A tyrosine sits among the strands of a histidine kinase from Aliarcobacter, with valine and isoleucine nearby and charged side chains all around. What should a nanobody bring to such a surface? Every structure and outcome here is computed rather than measured, with binding judged by a model's score for the interface.

The target, possibly a single domain: MNKKVSTILGSFHENQYSQVILNLLTNAKDVLVLRNIDNPSIKIVLDTKKDRSIVYISDNGGGIEEDKKDLIFEPYFTTKQKGSGIGLYMSKMIIEKHFKGKIEVENTKVGATFIVYS

The starting nanobody: QVQLVESGGGLVQPGGSLRLSCAASGSTFSIHIMGWYRQAPGEQRESVASMFRSGITDYADSVKGRFTISRDNAKNTVALQMNSLKPEDTAVYYCHAVVLDGVDILDYWGQGTQVTVSS

Predicted structure:
């Protein structure tokens, strides 16, 4: 009984977490393709601080306009630019409501880094 | 190429207070995390407190309620207010920063400042 419960919970969390990571990777790939980036790059870094895991997904796709950084996680924002636009919104809902974590984005000199805390 | 400069260490009696400060200079475009680690003789360096650019904080269990981290994102400074100090807090305290540099995540460290709590 106890082994089955632990296995089920582990699989549930991994599937939803993996969905978020895939959505963020697809978002980065779509930006790199849309903007015709020379030598496109996406890097994933996993780190662990004592009480949380942190995933960084960085691209060299030119970043996000400062006035849009608060908007990219809203429903339907990126419908024309990045498919349906639901991926980033759903990713935020999964991370913040289900995992009690946070999803953020920061610009760098060459692109954007999405940060997932869970 | 970020440089971290610490100040505020010293000798204090148990129950006393100290405030550590750290300023980052150089390529400070995107400093994601600033914080403090400490290392006592013969021990491994351990995280004490950290603050994300967004304001999220993490504290070691041993310092919760006694230490408070604060950060000024515009000036790229971080401070650690240490109250109710104990002999067990004696260590070299290091400023630490995590910088988003292109697609790379880089760690930078200060030179360390000694905090000694002795009766």

Numbering runs sequentially along each chain, not by an antibody scheme.

## Positions 29, 58 and 106

The binder's Phe29 rests on target Thr108 and Lys109, its Asp58 forms a salt bridge with target Arg52, and its Leu106 has no steady partner. What happens with F29S, D58E and L106E together? The modelled interface deteriorates sharply, and the starting design stays. The mutant cannot be placed reliably, so no single edit can be blamed.

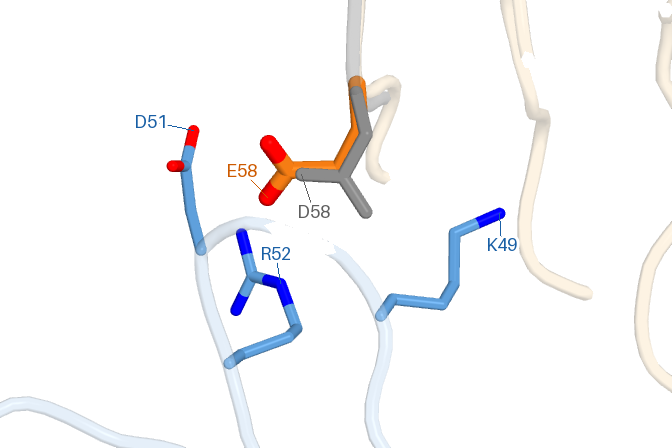
D58E, overlaid on the earlier pose near target Lys49, Asp51 and Arg52, with the old side chain gray, the new orange and the target blue. Throughout, dashed lines are the polar contacts of just the one model drawn; the text goes by what most predictions agree on, which may be fewer bonds.

## Position 103

Val103, in the binder's CDR3, lies against target Lys43, Ser58 and Asp59. Is there room for V103L? The mutant is superior by the score and becomes the running best. Leucine keeps the same partners, and its extra carbon probably fills the space more fully.

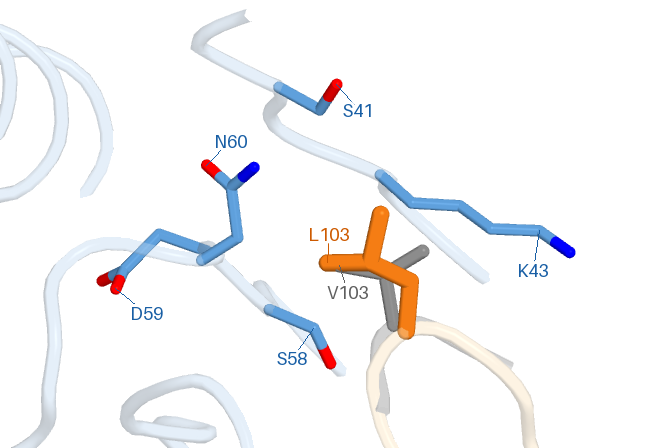
V103L beside target Lys43, Ser58 and Asp59.

## Position 57

The binder's Thr57, in CDR2, only grazes target Arg52. What does T57I do? The score hardly moves, and the edit is dropped. Isoleucine finds no lasting partner, although binder Asp58 now meets target Lys50.

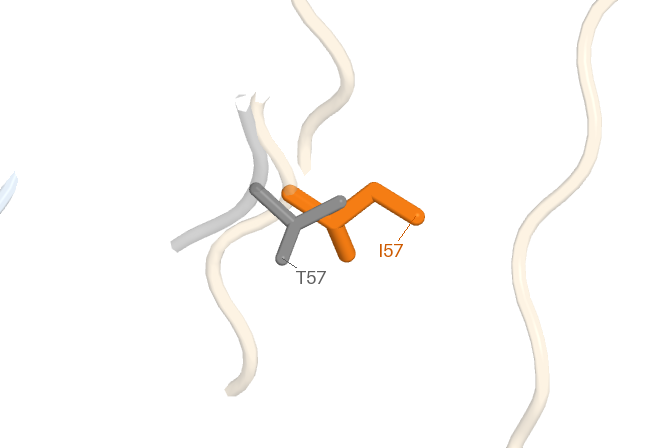
T57I, with no target residue close enough to draw.

## Position 105

The binder's Ile105, in CDR3, covers target Val45 and Tyr56, the tyrosine we began with. Would I105Y suit this hydrophobic patch? It is expected to hurt badly and is discarded. No dependable pose emerges; the ring may simply be too bulky.

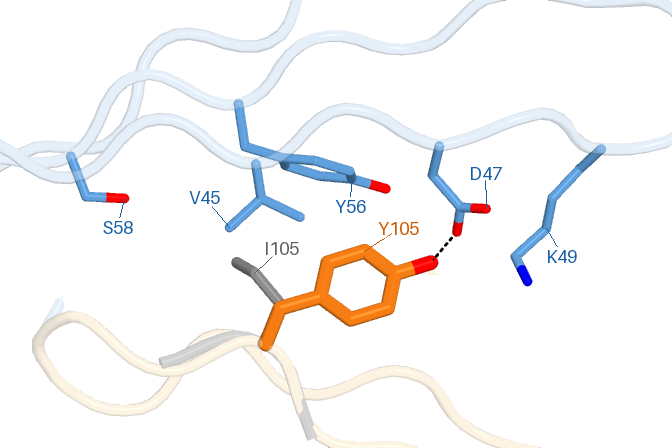
I105Y near target Val45, Asp47 and Tyr56.

## Glycine at 103

The binder's Leu103 leans on target Lys43, Ser58 and Asp59. What if L103G removes the side chain? The mutant is inferior by the score, so leucine stays. Glycine merely brushes target Lys43, Val45 and Ser58, suggesting that the lost packing matters.

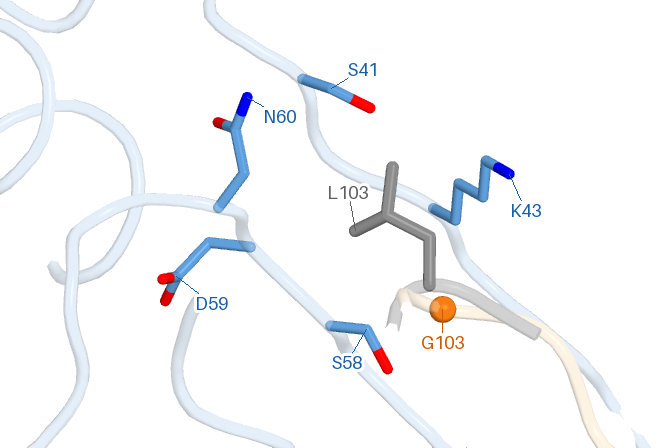
L103G near target Lys43, Ser58 and Asp59.

## Position 29

In the running best, CDR1's Phe29 touches target Asn107 and Thr108. How does F29G compare? The mutant scores about level and is not kept. Glycine loses those contacts, and binder His32 loses its hydrogen bond to target Glu106, while binder Asp101 gains a salt bridge to target Lys109. The ring appears dispensable.

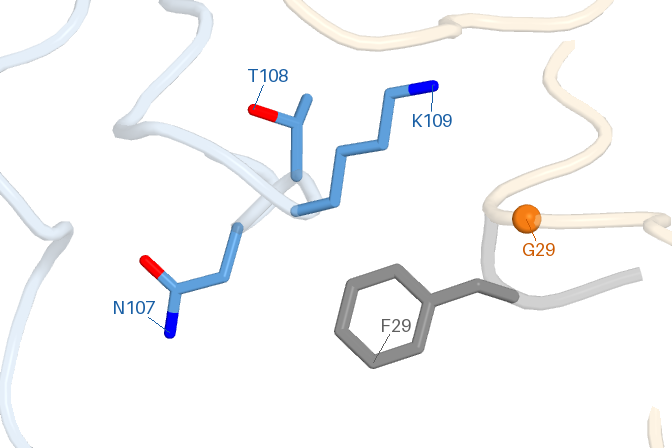
F29G near target Asn107, Thr108 and Lys109.

## Positions 54 and 105

The binder's Ser54, in CDR2, hydrogen-bonds to target Glu104, while its Ile105 sits on target Val45 and Tyr56. What do S54N and I105V bring? The modelled interface improves, and both edits enter the running best.

Asparagine keeps the bond and adds packing on Glu104; valine retains both partners. Binder His32 now bonds to target Tyr117, and binder Asp101 pairs with target Lys109, though CDR1 gives up links to target Glu106 and Thr108. The credit cannot be divided between the edits.

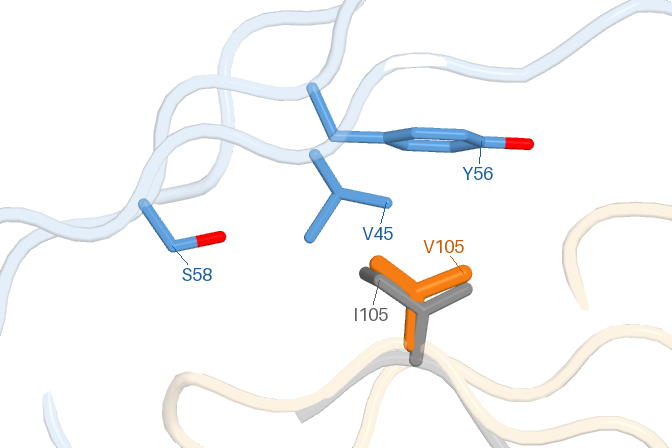
I105V beside target Val45, Tyr56 and Ser58.

## Positions 57 and 103

The binder's Thr57 skims target Arg52, and its Leu103 meets target Lys43, Ser58, Asp59 and Asn60. How do T57I and L103Y fare? The mutant is far inferior by the score, and neither edit survives.

Isoleucine again has no steady partner. Tyrosine reaches further, to target Ser41 and Val110, and hydrogen-bonds to Asn60, so the contacts do not explain the loss. Since T57I alone changed little, tyrosine is the likelier cause.

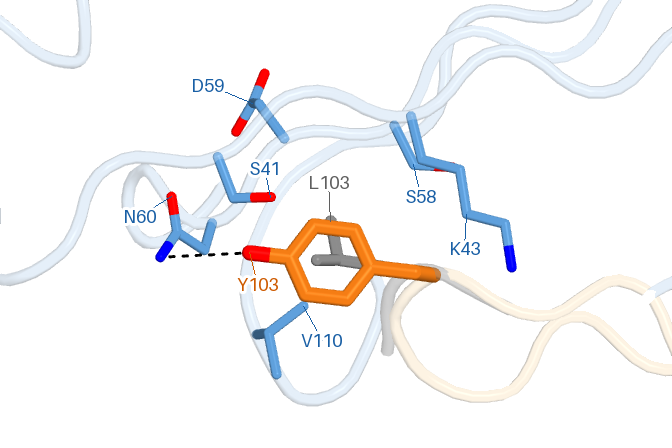
L103Y among target Ser41, Lys43, Ser58, Asp59, Asn60 and Val110.

## Position 50

The binder's Ser50, in CDR2, has no regular contact with the target. What would S50D change? It is expected to help, and it joins the running best. Aspartate forms a salt bridge with target Lys49, which also gains a hydrogen bond from binder Tyr37. Pairing that positive charge probably accounts for the gain.

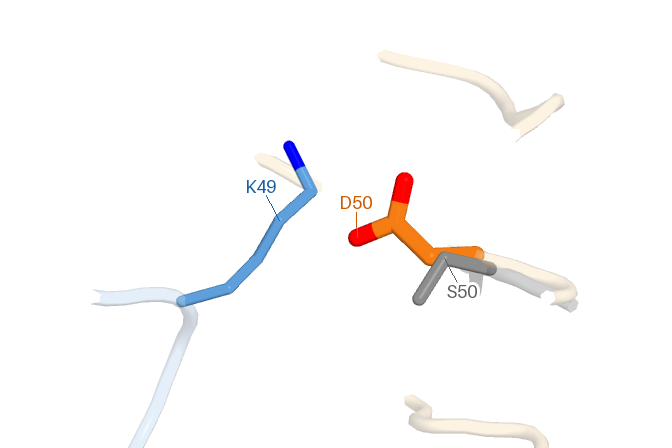
S50D beside target Lys49.

## Positions 52, 59 and 102

The binder's Phe52 lies on target Arg52, Ile54 and Tyr117. Its Tyr59 is just within reach of target Lys50, and its Gly102 lightly touches several target residues, including Val110. What follows from F52M, Y59D and G102T? The modelled interface deteriorates, and all three are dropped.

Methionine keeps only Tyr117, aspartate remains marginal, and threonine settles against Val110. Binder Asp101 loses its salt bridge to target Lys109, perhaps because replacing the neighboring glycine reshapes CDR3, but no edit is isolated.

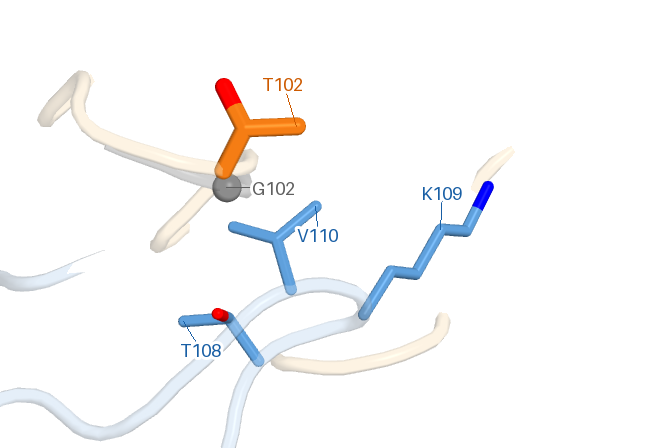
G102T near target Thr108, Lys109 and Val110.

## Positions 29, 52 and 54

The binder's Phe29 now has no steady partner, its Phe52 still covers target Arg52, Ile54 and Tyr117, and its Asn54 touches target Lys102 and bonds to Glu104. What about three serines, through F29S, F52S and N54S? This mutant is superior by the score and takes over as the running best.

Ser29 stays free, Ser52 grazes target Glu104 and Tyr117, and Ser54 keeps the hydrogen bond. Binder His32 trades packing on target Tyr56 and Tyr117 for packing and a bond with Glu106, and framework Ser47 bonds to target Lys49. Smaller side chains may let the binder settle differently, though we cannot say which edit matters.

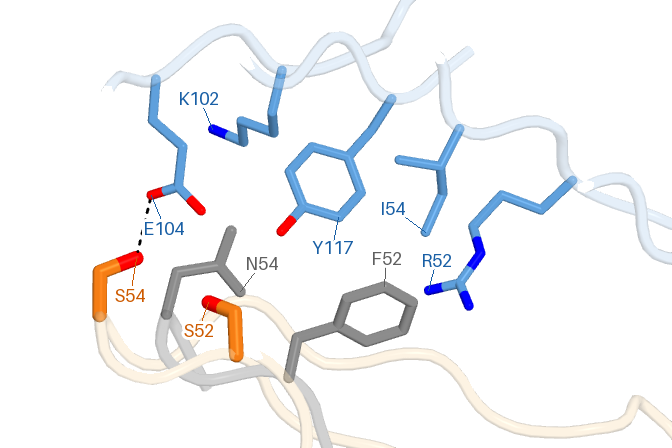
F52S and N54S near target Arg52, Ile54, Lys102, Glu104 and Tyr117.

## Positions 50, 100 and 104

The binder's Asp50 pairs with target Lys49 and Arg52, its Leu100 presses on target Tyr56, Glu106 and Thr113, and its Asp104 pairs with target Lys43. What is the effect of D50K, L100S and D104N? They are expected to hurt severely, and the running best stands. The model finds no trustworthy pose. Charge reversal, lost hydrophobic packing and a neutralized acid could each contribute.

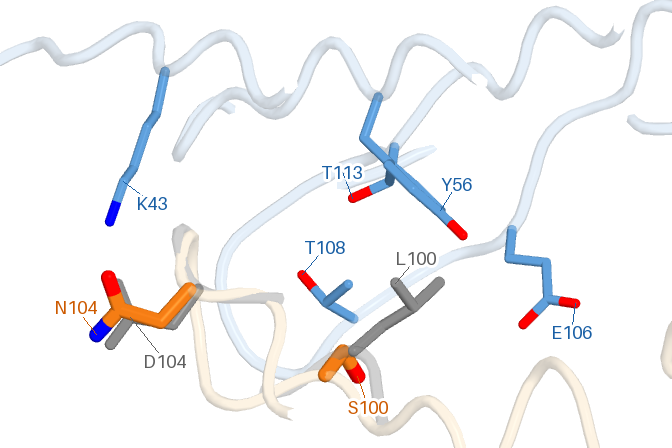
L100S and D104N, overlaid on the earlier pose near target Lys43, Tyr56, Glu106 and Thr113.

## Positions 54 and 56

The binder's Ser54 bonds to target Glu104, and its Ile56 lies across target Lys102, Glu104 and Tyr117. Do S54R and I56N shift the balance? The score is essentially unchanged, so neither is adopted. Arginine gains a salt bridge to target Glu106 and a bond to the backbone of target Val105, but approaches the like charge of target Lys69. Asparagine retains only Lys102. Gains and losses plausibly cancel.

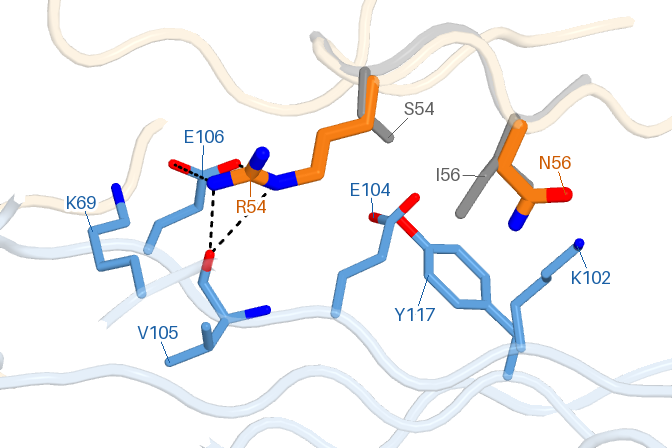
S54R and I56N near target Lys69, Lys102, Glu104, Val105, Glu106 and Tyr117.

## Positions 50, 104 and 105

The binder's Asp50 holds target Lys49 and Arg52, its Asp104 holds target Lys43, and its Val105 rests on target Val45 and Tyr56. Where do D50T, D104N and V105L lead? The modelled interface deteriorates greatly, and the mutant is set aside. Its pose is too uncertain to read. Removing the same two acids has now twice accompanied a large loss, although leucine may also fit poorly.

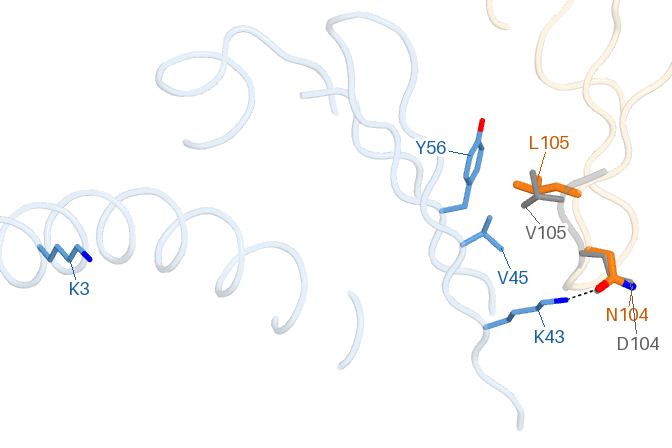
V105L and D104N near target Lys3, Lys43, Val45 and Tyr56.

## Glycine at 103 in a new setting

The binder's Leu103 now touches target Val110 as well as Lys43, Ser58 and Asp59. How does L103G fare here? It is again expected to hurt, and leucine remains. Only faint contacts persist, and binder Asp101 loses its bridge to target Lys109, so leucine may also steady the loop.

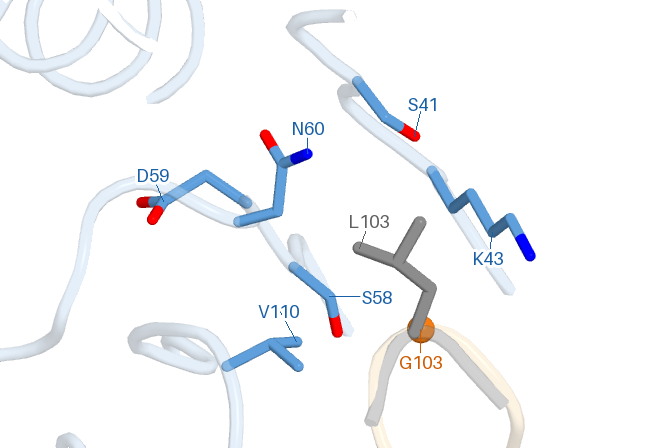
L103G near target Lys43, Ser58, Asp59 and Val110.

## Position 101

The binder's Asp101 forms a salt bridge with target Lys109. Does the extra length of D101E matter? The score barely changes, and aspartate is retained. Glutamate makes no steady contact, which suggests that this bridge contributes little.

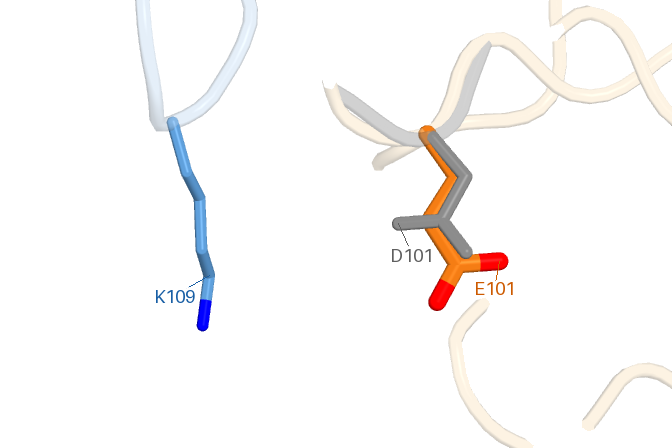
D101E near target Lys109.

## What the target wants

The overall best carries F29S, S50D, F52S, V103L and I105V. It is far superior to the start by the score, with a confidently predicted interface.

Its sequence: QVQLVESGGGLVQPGGSLRLSCAASGSTSSIHIMGWYRQAPGEQRESVADMSRSGITDYADSVKGRFTISRDNAKNTVALQMNSLKPEDTAVYYCHAVVLDGLDVLDYWGQGTQVTVSS

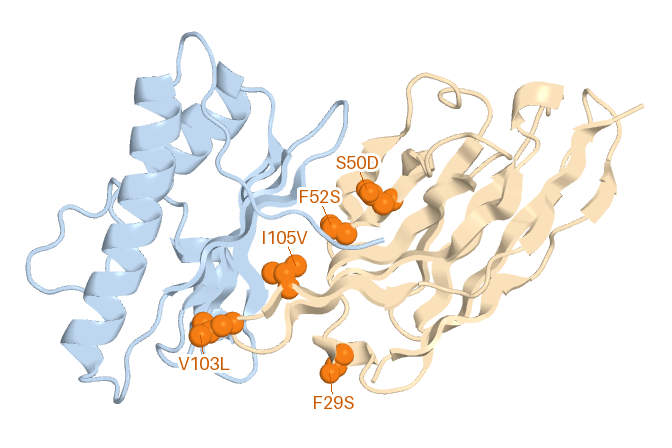
The final complex, with the target pale blue, the binder pale orange and side chains that differ from the start as orange spheres.

The predictions favor medium-sized aliphatic side chains in CDR3: leucine at 103 against target Lys43, Ser58 and Asp59, valine at 105 on target Val45 and Tyr56, and probably leucine at 100 on that same tyrosine.

Around this packing they favor acids facing the target's basic residues. Binder Asp50, paired with Lys49 and Arg52, has the clearest support; binder Asp104, paired with Lys43, is only ever changed alongside other edits. On the other flank, binder His32 bonds to target Glu106 and Tyr117, binder Ser54 bonds to target Glu104, and binder Ile56 covers target Lys102 and Tyr117. Serine suffices at binder positions 29 and 52.

The predictions argue against glycine at 103, tyrosine at 105 and probably at 103, and removing the acids at 50 and 104 together.